# A minibinder against the HMA domain of RAN1

The starting design was an 85-residue minibinder set against the HMA domain of the Arabidopsis thaliana copper-transporting ATPase RAN1. All structures and binding outcomes here were computed, and none was measured.

Target: DKLVLRVDGILNELDAQVLEGILTRLNGVRQFRLDRISGELEVVFDPEVVSSRSLVDGIEEDGFGKF

Starting binder: SNISRERVMEILERVSEKFLRDPDNLQRIFLEETRDLSEEEKEFMGRRVVGLAAGIMSEKGRPEKARDLEVVRDEGGRIVIARVQ

The binder's helix 1 lay beside target L14 and D15. Helix 3 crossed target Q17, V18 and G21 and reached the acidic pair E61 and D62, while the following loop and strand hydrogen-bonded to target R25 through their backbone. A script chose substitutions in the binder, making each variant from the best design so far, the template.

## Helix 3 and the adjoining strand

The first variant combined R to L at position 48 with S to Y at position 58, and its predicted affinity was far higher. L48 stayed against target V18, though it gave up target F64 and a hydrogen bond to the D62 backbone. Where serine had grazed target T24, tyrosine lay across E20, T24 and F32, plausibly burying more surface. Either substitution could have been responsible, and both entered the template.

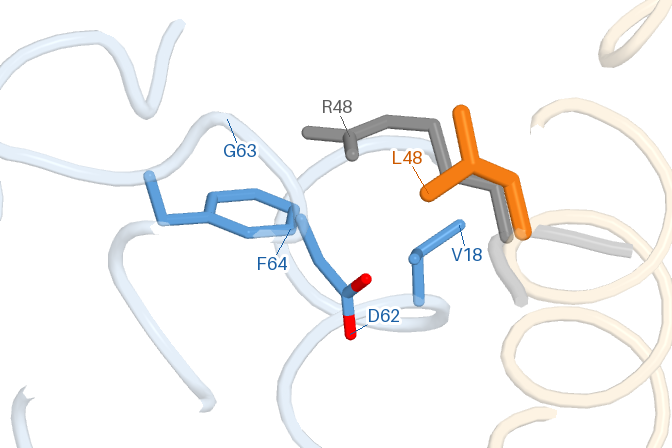
R to L at position 48 near target V18, D62 and F64, with the old side chain gray, the new one orange and target residues blue. In every panel, a dashed line is a polar contact in that particular model; the text goes by what most predictions agree on, which may be fewer bonds.

Next came M to E at position 9 and E to R at position 59, which the calculation slightly favored. Glutamate 59 had sat near target E13 and E20, and arginine turned those like-charge encounters into salt bridges, while losing one to target R36. Binder E9 traded methionine's packing for a hydrogen bond to target N12, but its closeness to target D15 may have limited the gain. Both were kept.

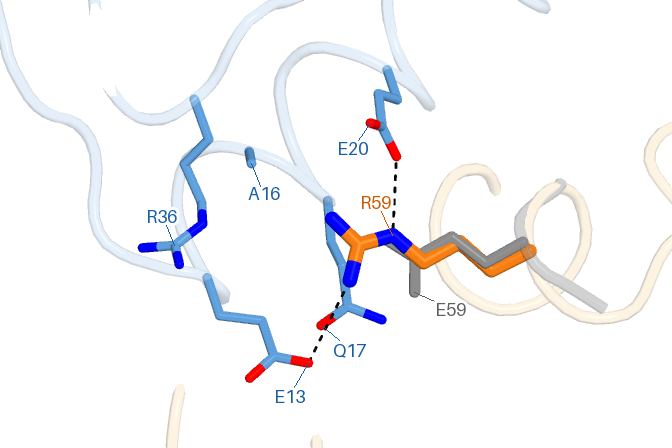
E to R at position 59, with target E13, Q17, E20 and R36.

With G to K at position 55 and L to E at position 69, the binder was predicted to bind far worse. It could no longer be placed reliably. G55 had sat just off target Q17 and G21, where lysine may not have fitted, while L69 had bonded to target R25 through its backbone. The template stood.

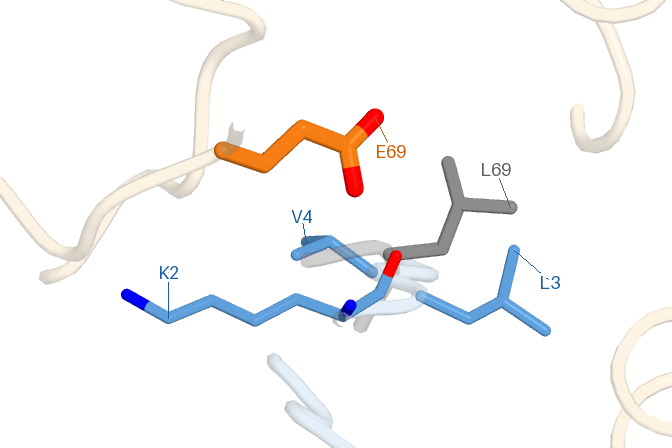
L to E at position 69, with the old binder laid onto the new pose near target K2, L3 and V4.

R to N at position 59, paired with L to Q at position 69, underperformed by a wide margin in silico and was dropped. The pose was again uncertain. Short, neutral asparagine could not have reproduced the salt bridges to target E13 and E20, although glutamine may have contributed too.

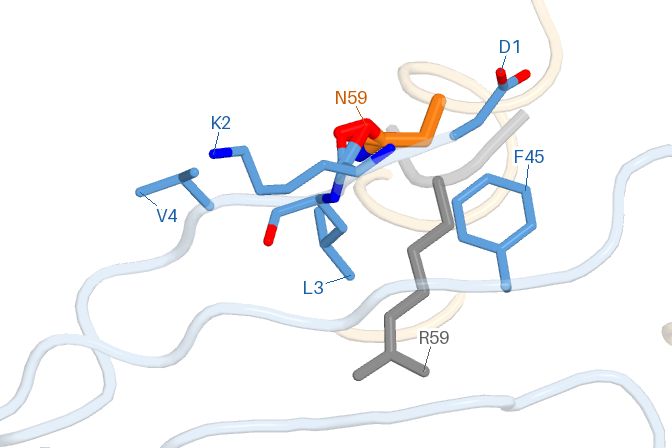
R to N at position 59, with the old binder laid onto the new pose near target D1, K2, L3 and F45.

The next variant carried K to R at position 18, K to L at position 65 and L to Y at position 69. Predicted affinity was higher, and all three were carried forward. Positions 18 and 65 had no lasting target contact before or after, and Y69 kept the same backbone bond to target R25. Elsewhere, binder R5, F44 and A66 picked up target F67, G63 and T24, respectively, but the substituted residues' own contacts did not explain the gain.

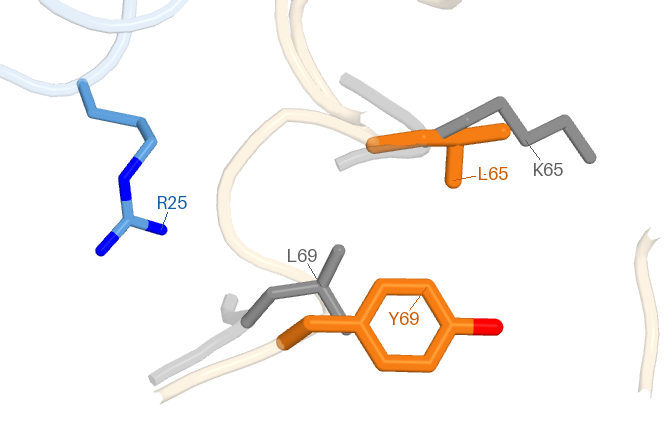
L to Y at position 69 and K to L at position 65, with target R25.

## Along the target helix, from E13 to R25

E to V at position 9, L to R at position 48 and G to A at position 51 left predicted affinity about level. R48 formed a salt bridge with target D15 and regained the D62 backbone, and A51 met target V18. However, V9 lost the hydrogen bond to target N12, and binder R5 lost its bond to target G9. Gains and losses may have cancelled, and the template was retained.

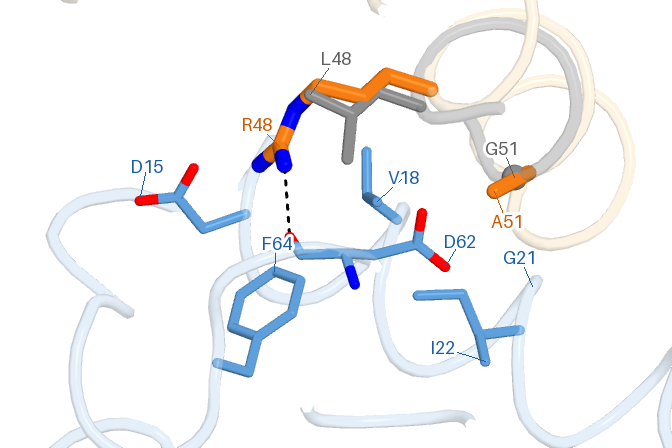
L to R at position 48 and G to A at position 51, with target D15, V18, G21 and D62.

A to E at position 54 with R to N at position 59 was strongly disfavored by the calculation and discarded. No dependable pose emerged. Alanine had nestled against target G21 and R25, so glutamate may have crowded a tight spot just as asparagine removed the neighboring salt bridges.

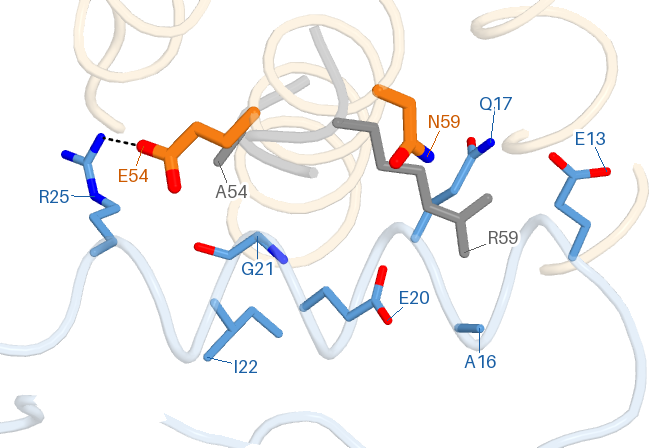
A to E at position 54 and R to N at position 59, with target E13, E20, G21 and R25.

L to R at position 48, this time with Y to L at position 58, probably underperformed in silico and was not adopted. Arginine again engaged target D15 and D62, but L58 only brushed the E20, T24 and F32 patch that tyrosine had covered. Binder R5 also lost target G9 and F67, leaving more than one possible cause.

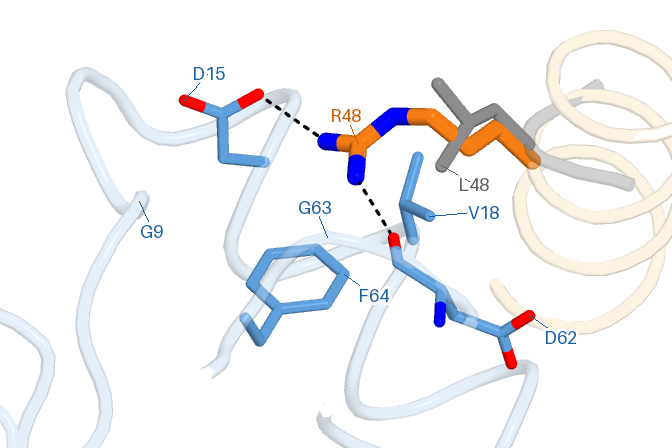
L to R at position 48, with target D15, V18, D62 and F64.

After R to T at position 59 and R to S at position 67, predicted affinity was lower. Threonine hydrogen-bonded to target Q17 but replaced neither salt bridge. R67 had hydrogen-bonded to target N27 and the R25 backbone, whereas serine scarcely reached R25. Length and charge seemed useful here, and both arginines stayed.

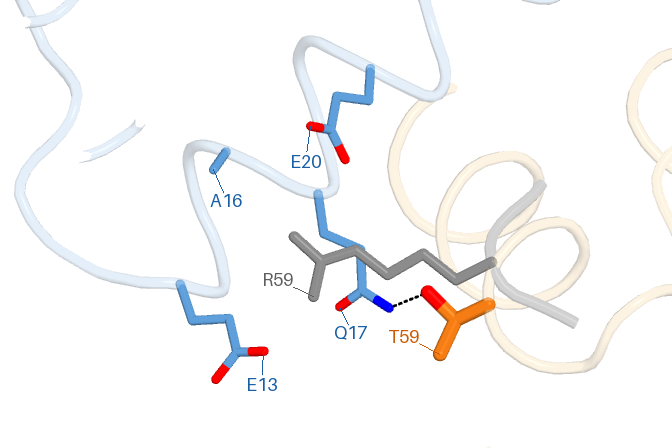
R to T at position 59, with target E13, Q17 and E20.

A variant with L to V at position 52, I to T at position 56 and R to L at position 59 was predicted to bind far worse and was set aside. Its placement was unreliable. L52 had rested on target V18, I56 had skimmed Q17, and R59 had paired with the target's acids. Besides losing that charge, helix 3 may have suffered because valine and threonine are relatively poor helix formers.

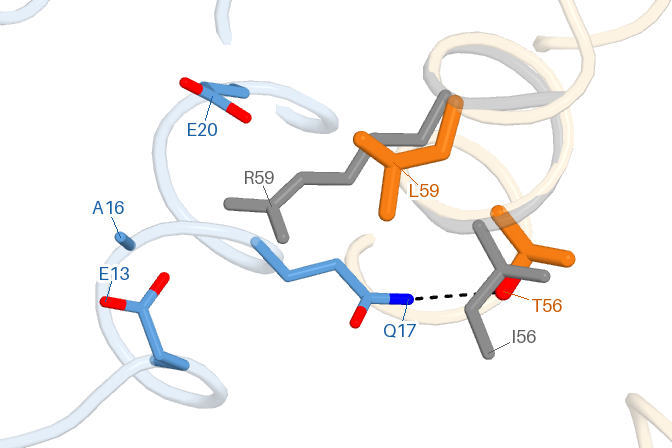
R to L at position 59 and I to T at position 56, with target E13, Q17 and E20.

## Helix 1 and the loop region

L to V at position 12 and A to E at position 66 gave a far lower predicted affinity, and neither was kept. Without a trustworthy pose, only the old contacts offered clues. Valine might have fallen short of target V18, which L12 had touched. Glutamate might have disturbed the loop where A66 had fitted against target T24 and bonded to R25.

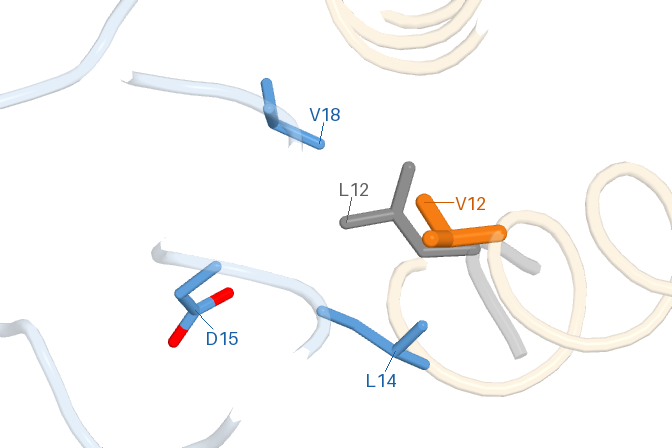
L to V at position 12, with target L14, D15 and V18.

Together, E to H at position 9, R to E at position 21 and Y to M at position 69 were disfavored by the calculation, so the template held. Histidine replaced a like-charge encounter with target D15 by a hydrogen bond, position 21 remained off the interface, and M69 kept its backbone bond. Yet binder R5 and R67 lost hydrogen bonds to the target backbone, which perhaps outweighed the local gain.

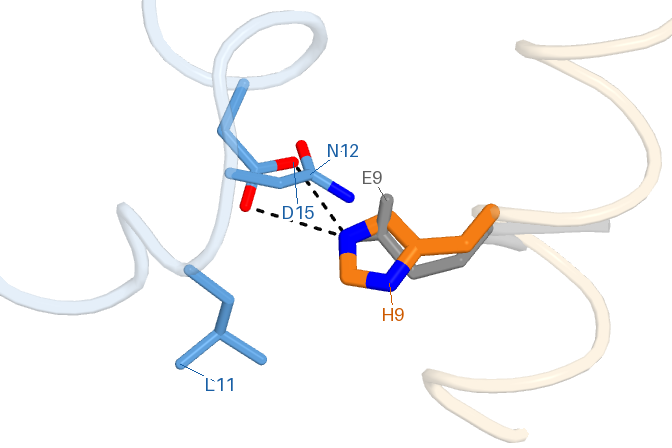
E to H at position 9, with target L11, N12 and D15.

## The contact face of helix 3 and the loop

R to S at position 47 with Y to V at position 58 performed about as well as the template in silico and did not replace it. Serine exchanged a salt bridge with target E61 for a hydrogen bond to D62. Valine kept only target T24 of tyrosine's three partners, suggesting that the ring was dispensable, at least in this pairing.

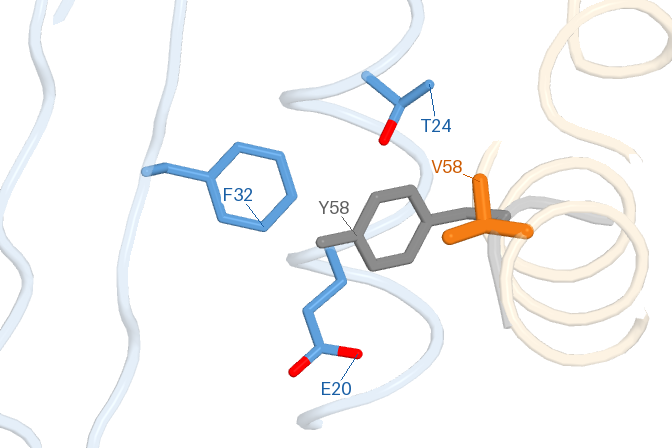
Y to V at position 58, with target E20, T24 and F32.

For G to S at position 55 plus A to D at position 66, predicted affinity fell sharply, and the pair was rejected. The model found no convincing arrangement. Both original residues were small, G55 near target Q17 and G21 and A66 against T24, so added bulk or charge may have prevented a close approach.

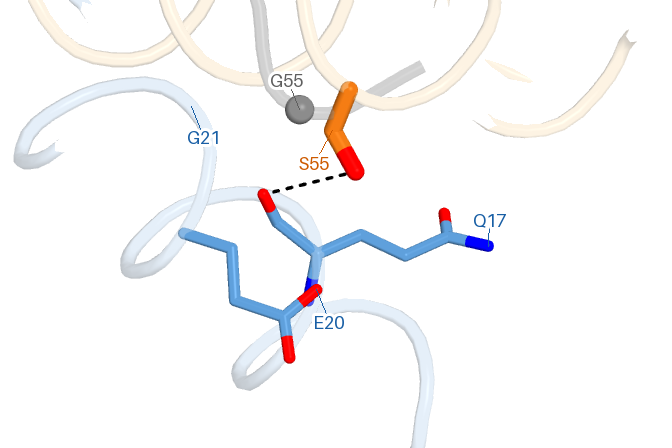
G to S at position 55, with target Q17, E20 and G21.

L to F at position 52 and R to D at position 67 greatly underperformed in silico, leaving the template unchanged. The pose was unresolved. Phenylalanine may have been too bulky for leucine's place on target V18, and aspartate could not have donated arginine's side-chain hydrogen bonds around target R25 and N27.

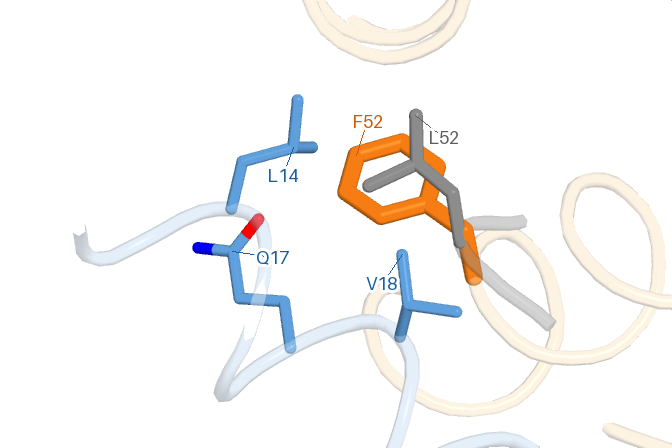
L to F at position 52, with target L14, Q17 and V18.

## The whole interface

The best design was the fifth variant, carrying E9, R18, L48, Y58, R59, L65 and Y69. It was predicted to bind far better than the start, with moderate confidence in the modelled interface.

Final binder: SNISRERVEEILERVSERFLRDPDNLQRIFLEETRDLSEEEKEFMGRLVVGLAAGIMYRKGRPELARDYEVVRDEGGRIVIARVQ

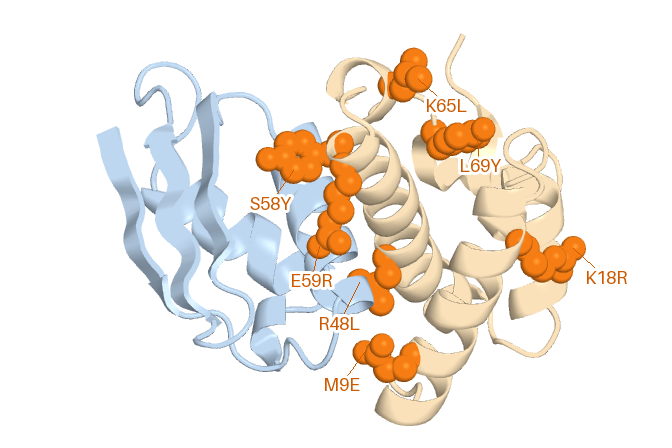
The final complex, with the target pale blue, the binder pale orange and side chains that differ from the start as orange spheres.

Because substitutions always came in groups, preferences at single positions remain inferences. The predictions favored a binder with a nonpolar center, L12 and L52 on target V18, and small residues at 54, 55 and 66 beside target G21 and T24. Around it they favored arginines: R5 at target D15, R59 between target E13 and E20, and R67 at target R25 and N27. Target R25 was also held by the binder's backbone at 66 and 69 and by a salt bridge from E70.

Positions 9, 47, 48 and 58 looked more flexible, with either tyrosine or valine at 58 reaching target T24. The calculation disfavored every variant that enlarged 54, 55 or 66, replaced L12 or L52, put glutamate or glutamine at 69, or gave up R59 or R67.